# Fitting a minibinder to the Doc toxin

The target is Doc, the bacterial death on curing toxin: MPSIELHPDIYHEVSEAYRWYESKTTGLGEDFLNELESAFALIVELPDTWPVLSNSFRRYLLKRFPYGIIYKINKDQIFIVAVMHLSREPYYWRNRA

The starting design is a 65-residue minibinder: EDEKERIIKALIRLLLLLILALAIILKENDNGGDDKGEGNVEIVKFAREKVKEIKKRLRRFFKEQ

Here is the predicted structure of the unmutated complex.
């Protein structure tokens, strides 16, 4: 059975995004969380589907929000490394794994 | 204000862990051996209800600011 882990910095990244979107429009932060839920389900189901960026890290791009989910596969383990706003410095997360 | 941020982070942490657990359950759900999948459907329903509850807590928390 596959195992999955989240890097602890993700809780802050998602919390900041949720607060920002909800402050702009009631319900928009919840829309962001709903899309994350769908994205995690797809990554767990089809982990090899999305493009490799570098050194086995992969990026799932959200459809409605300028965010990417950075993750890595090691045999039967999925490690979610970042939930990254696409305007941030590329590879700021590379020391997390 | 710092306490409010901690509460939001705690709710987000619980939500993400639950969403990941749900994704694993759905992937591991082998409907082929189960006529209706009633056990797995009930677990998925419970987890979905908890996800909705956490989202409602977040929504209410922001309204009370």
């Amino acid at each position: 059975m596959p195992s999955i882990e989240l890097h602890p910095d993700i809780y802050h990244e998602v919390s900041e995004a949720y607060r920002w979107y909800e402050s702009k429009t009631t319900g928009l932060g919840e829309d962001f969380l709903n899309e994350l839920e769908s994205a995690f389900a797809l990554i767990v189901e089809l982990p090899d589907t999305w493009p490799v960026l570098s050194n086995s890290f992969r990026r799932y791009l959200l459809k409605r929000f300028p965010y990417g989910i950075i993750y890595k596969i090691n045999k039967d383990q999925i490690f979610i490394v970042a939930v990254m706003h696409l305007s941030r410095e590329p590879y700021y997360w590379r020391n997390r794994a | 204000e710092d306490e409010k941020e901690r509460i939001i982070k705690a709710l987000i942490r619980l939500l993400l862990l639950l969403i990941l657990a749900l994704a694993i359950i759905l992937k591991e759900n082998d409907n082929g051996g189960d006529d209706k999948g009633e056990g797995n459907v009930e677990i998925v329903k419970f987890a979905r209800e908890k996800v909705k509850e956490i989202k409602k807590r977040l929504r209410r928390f922001f309204k009370e600011q």

The binder's first helix lies along a largely hydrophobic strip of the target, from Tyr18 and Leu33 past Phe40 to Ile4 and Val44. Its second helix reaches the target's Tyr18 and polar neighbours such as Glu30 and Glu37. Every structure and outcome here is computed, a plausible estimate rather than a measurement. Each trial alters the parent, meaning the best binder so far.

## The first helix

Is Ile12Asn an improvement over the starting design? No, it is a large predicted step backward. The binder's Ile12 nestles among the target's Val14, Ser15, Tyr18 and Leu33, and with asparagine no reliable binding arrangement emerges. Burying an amide in this greasy patch is probably costly.

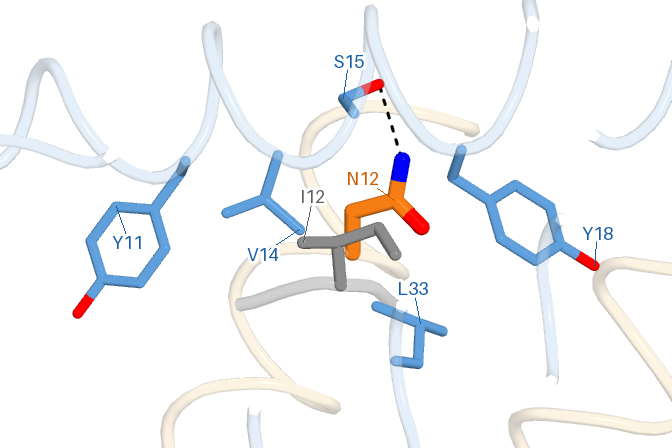
Ile12Asn, with the old side chain gray, the new one orange, and the target's Tyr11, Val14, Ser15, Tyr18 and Leu33 blue. Throughout, dashed lines are the polar contacts of just the one model drawn; the text counts only contacts that most of the models share.

Can we order Leu18Asn without worrying about losing binding? Yes, predicted binding improves greatly, and this becomes the parent. Neither side chain touches the target steadily. The binder's Lys9 gains contact with the target's Ser15, but that hardly explains so large an effect.

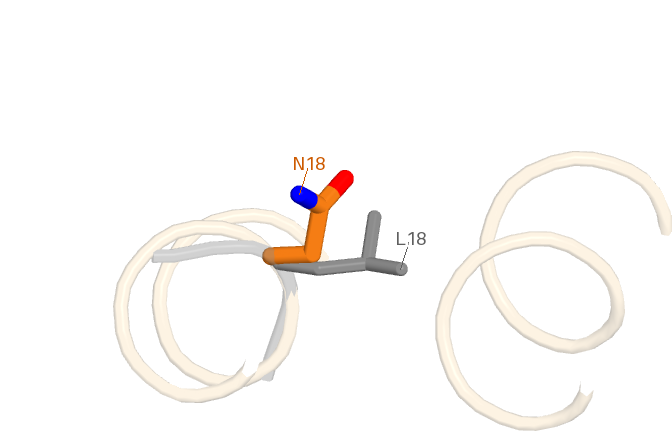
Leu18Asn, with no target residue close enough to draw.

Does Arg13Gln leave binding intact? Yes, it improves the prediction and is carried forward. Both side chains lie against the target's Tyr11. Glutamine may keep enough reach to cover the ring while shedding an unhelpful positive charge.

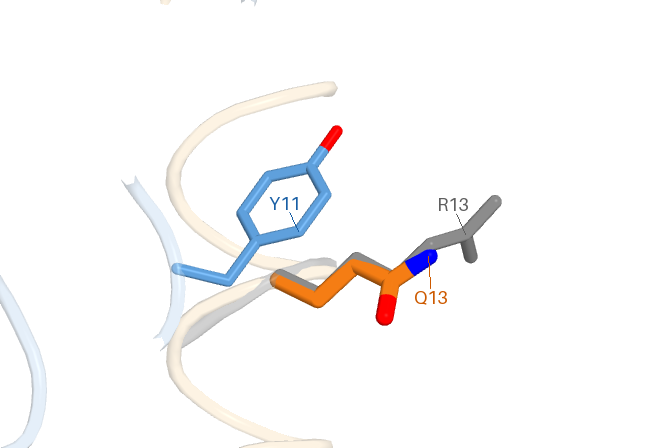
Arg13Gln beside the target's Tyr11.

What verdict should we give Ile19Val with Glu28Asp? Unfavourable: predicted binding falls sharply. Position 19 still meets the target's Glu37 and Phe40, position 28 still meets its Met1, and the binder's Leu16 now reaches Phe40 too. Both substitutions shorten side chains and might loosen the fit, but their effects cannot be separated.

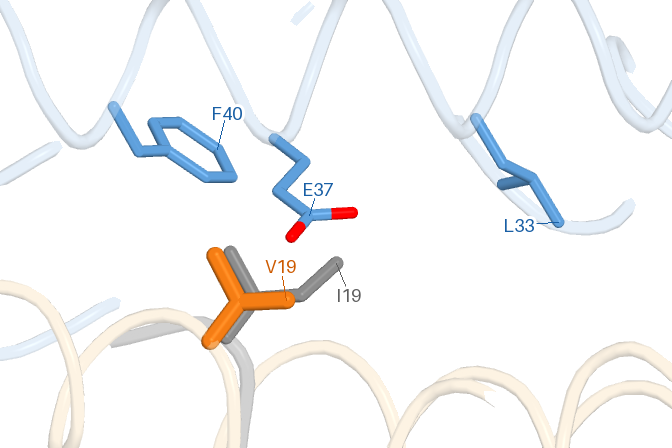
Ile19Val near the target's Leu33, Glu37 and Phe40.

Does Glu28Gln improve on the parent? No, it is predicted to be on par, so the parent stays. Either residue touches the target's Met1, suggesting that this contact needs no charge.

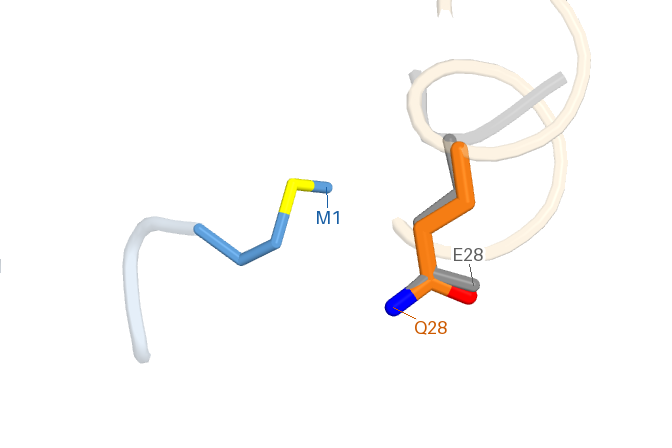
Glu28Gln beside the target's Met1.

## Around the target's tyrosines

Could we safely order Gln13Val with Leu58Ile? No, binding is expected to drop steeply. In the parent, Gln13 rests on the target's Tyr11 and Leu58 on its Tyr18, whereas the variant cannot be placed with confidence. Both new side chains branch near the backbone, which can hinder helical packing, so either could be responsible.

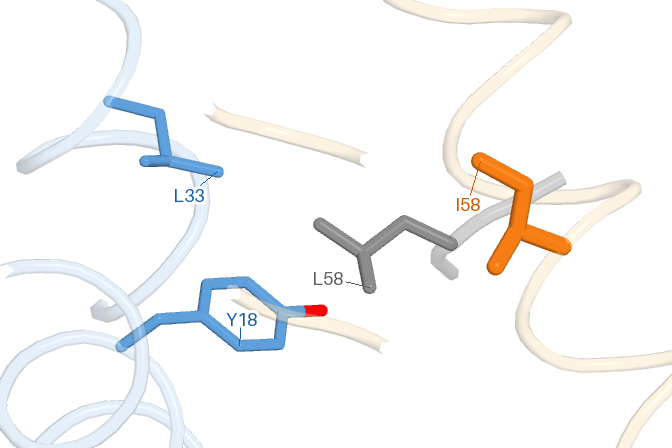
Leu58Ile near the target's Tyr18 and Leu33, with the variant overlaid on the parent's pose.

Does binding survive Phe62His? No, the prediction is badly impaired. On the binder's second helix, Phe62 covers the target's Tyr18, Arg19 and Glu22, while histidine leaves the docking uncertain. Its smaller, more polar ring is presumably a poor cover for the tyrosine and the neighbouring carbon chains.

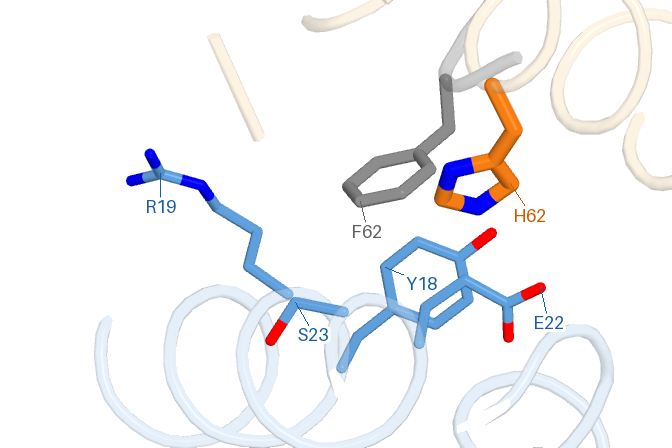
Phe62His near the target's Tyr18, Arg19, Glu22 and Ser23, overlaid on the parent's pose.

## Along the central strip and its edges

How should we judge Ala23Phe? Unfavourably: predicted binding goes far down. The binder's alanine sits against the target's Ala41 and Val44, and phenylalanine adds Glu37 and Phe40. Extra contact need not mean a better fit, and the ring probably crowds a spot where the helices pass closely.

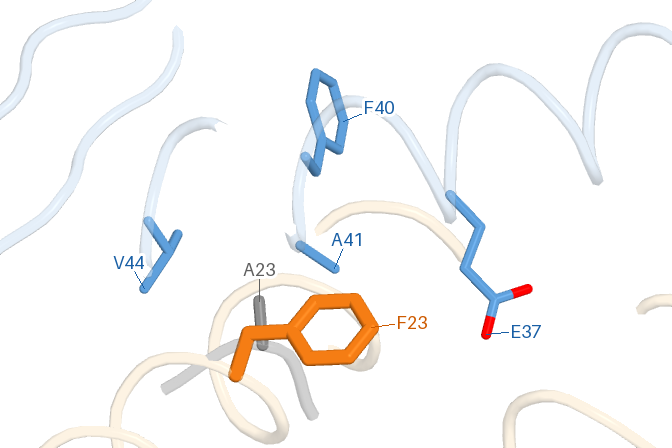
Ala23Phe among the target's Glu37, Phe40, Ala41 and Val44.

Is Lys9Glu with Ala10Ser an advance on the parent? Yes, it is a predicted improvement, and both substitutions are kept. Like lysine, Glu9 touches the target's Tyr11, His12 and Ser15, but it adds a hydrogen bond to His12. Position 10 has no steady contact before or after. The new bond is a plausible cause, though this trial cannot apportion credit.

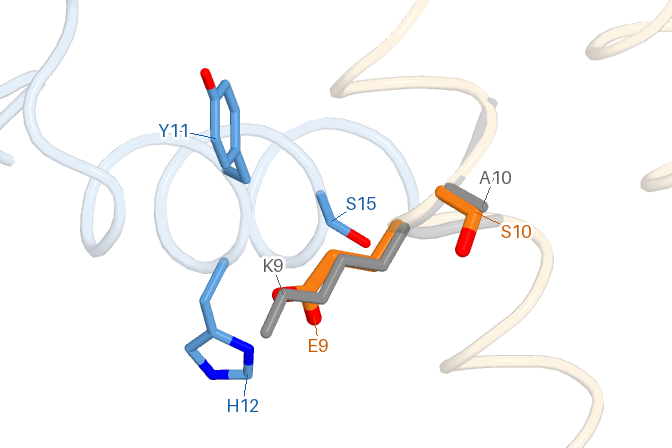
Lys9Glu and Ala10Ser near the target's Tyr11, His12 and Ser15.

Can we order Ile12Glu without worry? No, predicted binding collapses. Isoleucine's fit against the target's Val14, Ser15, Tyr18 and Leu33 gives way to an unresolved arrangement. Charged glutamate fares poorly, as neutral asparagine does, suggesting that this patch wants a nonpolar side chain.

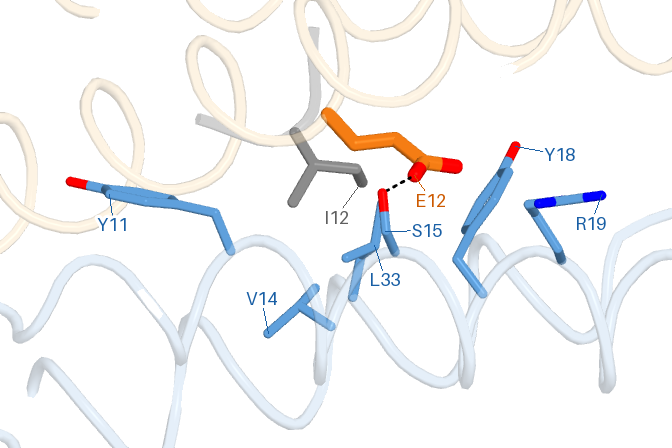
Ile12Glu among the target's Tyr11, Val14, Ser15, Tyr18, Arg19 and Leu33.

## The end of the first helix and the loop

Does Glu28Met leave binding intact? Yes, the prediction is essentially untouched, and the parent stays. Methionine loses glutamate's contact with the target's Met1, and the binder's Ala23 loses the target's Ala41. The Met1 contact thus seems dispensable, which casts more suspicion on Ile19Val in the earlier pair, although Asp28 is untested alone.

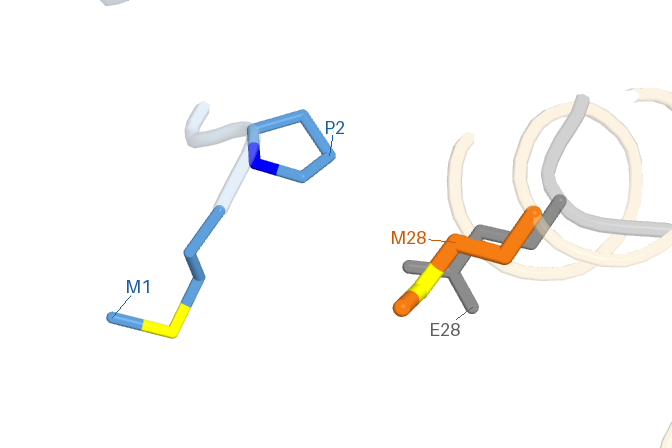
Glu28Met near the target's Met1 and Pro2.

What is the verdict on Gly33Ile? Neutral: computed binding is flat, and glycine stays. Neither residue at this binder loop position touches the target steadily, so the added hydrophobic bulk apparently has nothing to grip.

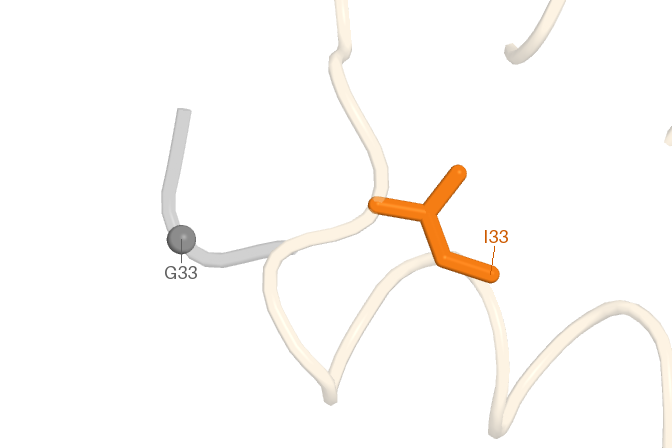
Gly33Ile, with the parent overlaid on the new pose and no target residue close enough to draw.

## Hydrophobic contacts on both helices

Is Leu58Ile alone better than the parent? No, it is predicted to be level and is not kept. Isoleucine preserves leucine's contact with the target's Tyr18, though the binder's Ile12 loses touch with that ring. The earlier loss with Gln13Val therefore points toward the valine or the combination, bearing in mind that the parent has since changed.

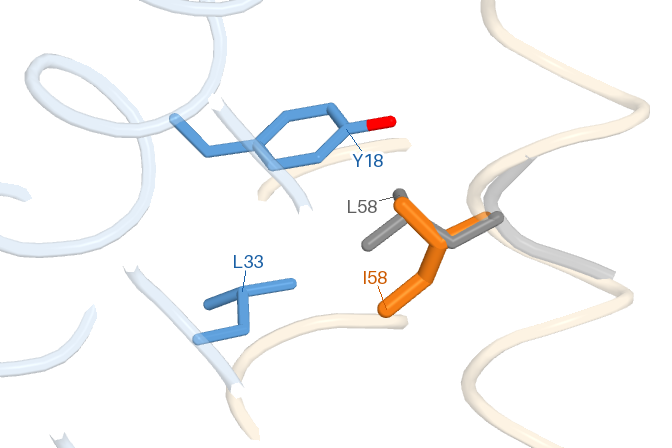
Leu58Ile beside the target's Tyr18 and Leu33.

Can we order Ile24Val without sacrificing binding? Yes, predicted binding holds steady, though the parent remains. Isoleucine leans on the target's Ile4, whereas valine only grazes Ile4 and Val44. A snug fit seems optional at this edge.

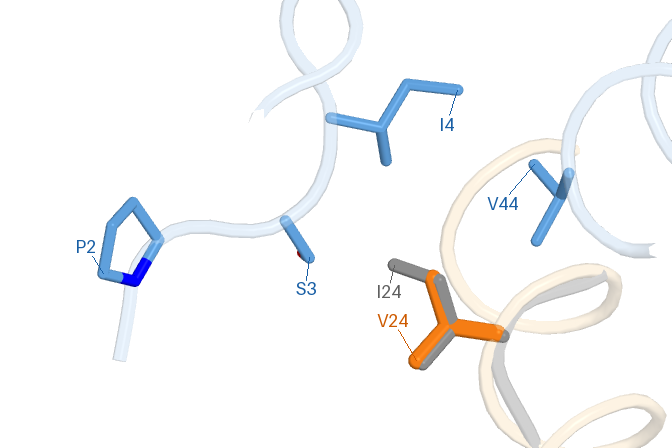
Ile24Val near the target's Pro2, Ser3, Ile4 and Val44.

Does binding withstand Ile19Phe with Leu20Ala? Yes, it is essentially unchanged in the prediction, and neither is adopted. Phe19 keeps the target's Glu37 and Phe40 and adds Leu33 and Leu36, while Ala20 keeps Ile4 but gives up Leu6 and Phe40. The binder's Leu16 trades the target's Leu6 for Ile10 and Phe40, and its Lys27 loses a hydrogen bond to the target's Val44 backbone. Bulk gained at one position may offset bulk lost next door.

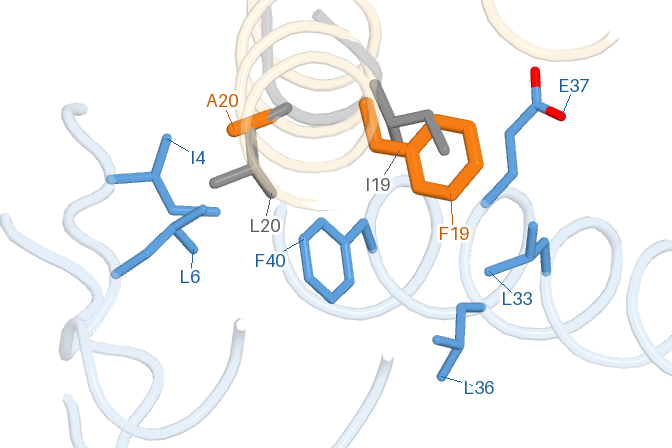
Ile19Phe and Leu20Ala against the target's Ile4, Leu6, Leu33, Leu36, Glu37 and Phe40.

## The polar rim and its neighbours

What should we make of Glu9Ser? It is unfavourable: predicted binding goes down. Serine merely brushes the target's Ser15, losing glutamate's contacts with Tyr11 and His12, hydrogen bond included. Farther along, the binder's Lys27 and Glu28 lose the target's Glu45 and Met1, respectively. Serine is probably too short to span this rim.

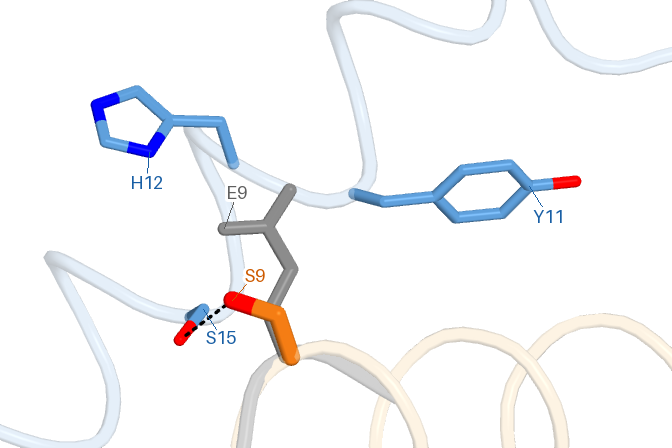
Glu9Ser near the target's Tyr11, His12 and Ser15.

Is Gln13Ser with Leu15Val an improvement? No, it is a major predicted setback. The parent's Gln13 meets the target's Tyr11 and its Leu15 meets the target's Leu33, but the variant finds no dependable placement. Lost reach at either position could explain this.

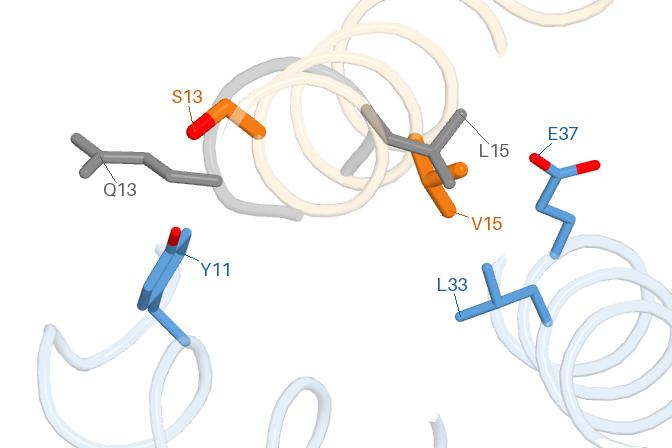
Leu15Val and Gln13Ser near the target's Tyr11, Leu33 and Glu37.

Can we order Glu9Asp and keep the binding? No, it is expected to drop. Aspartate hydrogen bonds to the target's Ser15 instead of His12 and no longer lies across Tyr11 and His12. Since the charge is unchanged, length seems to matter, as it does with serine.

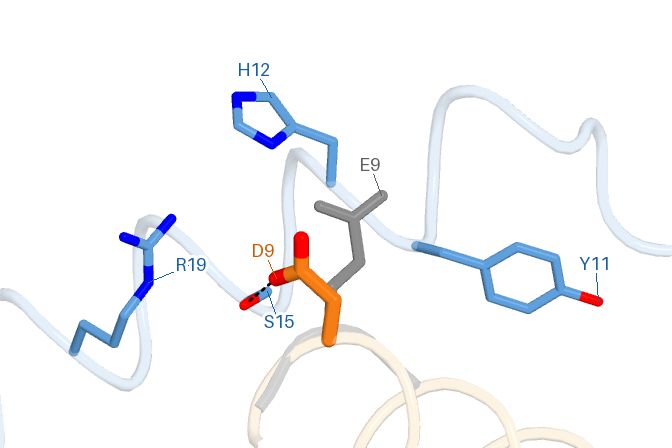
Glu9Asp near the target's Tyr11, His12, Ser15 and Arg19.

Does Leu22Ser with Lys27Arg preserve binding? No, predicted binding is severely impaired. Serine loses leucine's faint contact with the target's Glu37. Arginine keeps lysine's hold on the target's Val44, including the backbone hydrogen bond, but trades Glu45 for Pro2. The binder's Phe62 also loses the target's Tyr18, while its Leu16 gains Phe40. Serine might unsettle the helix, but neither substitution can be singled out.

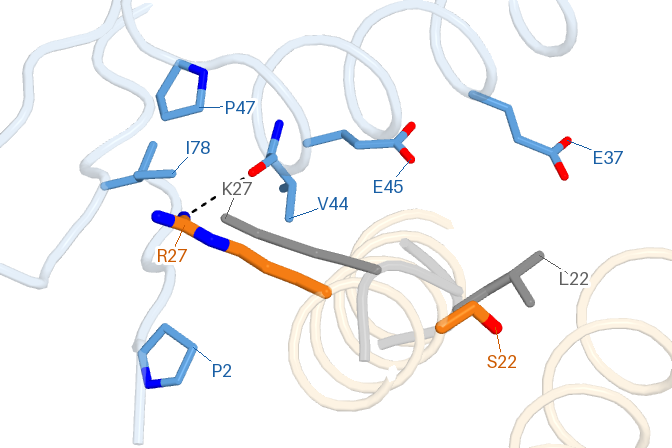
Lys27Arg and Leu22Ser near the target's Pro2, Glu37, Val44, Glu45, Pro47 and Ile78.

## What the target wants

The best design carries Lys9Glu, Ala10Ser, Arg13Gln and Leu18Asn, and is predicted to bind far better than the start: EDEKERIIESLIQLLLLNILALAIILKENDNGGDDKGEGNVEIVKFAREKVKEIKKRLRRFFKEQ

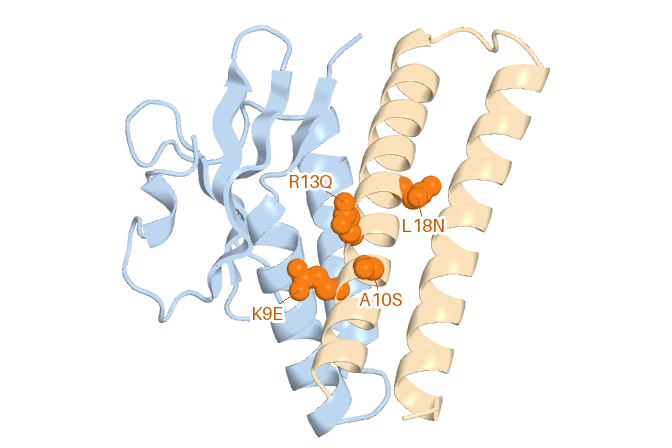
The final complex, with the target pale blue, the binder pale orange and the changed side chains as orange spheres.

The predictions favour a hydrophobic core on the binder: Ile12 against the target's Val14, Tyr18 and Leu33, Phe62 over its Tyr18 and Arg19, and a small Ala23 facing its Ala41 and Val44. Binder residues 15, 16, 19 and 20 line the same strip, with some freedom to shift bulk between 19 and 20. At the rim, they favour long polar side chains, with Glu9 reaching the target's His12 and Gln13 on its Tyr11. Away from the contacts, asparagine is preferred to leucine at binder position 18.

Salt bridges from the binder's Glu5, Lys55 and Arg59 to the target's Arg19, Glu37 and Glu30, respectively, persist but are untested. Binder positions 24, 28, 33 and 58 tolerate some change. The predictions argue against polarity at 12, histidine at 62, a large ring at 23 and shortening at 9, and, on evidence from paired substitutions only, against shortening at 13, 15 or 19.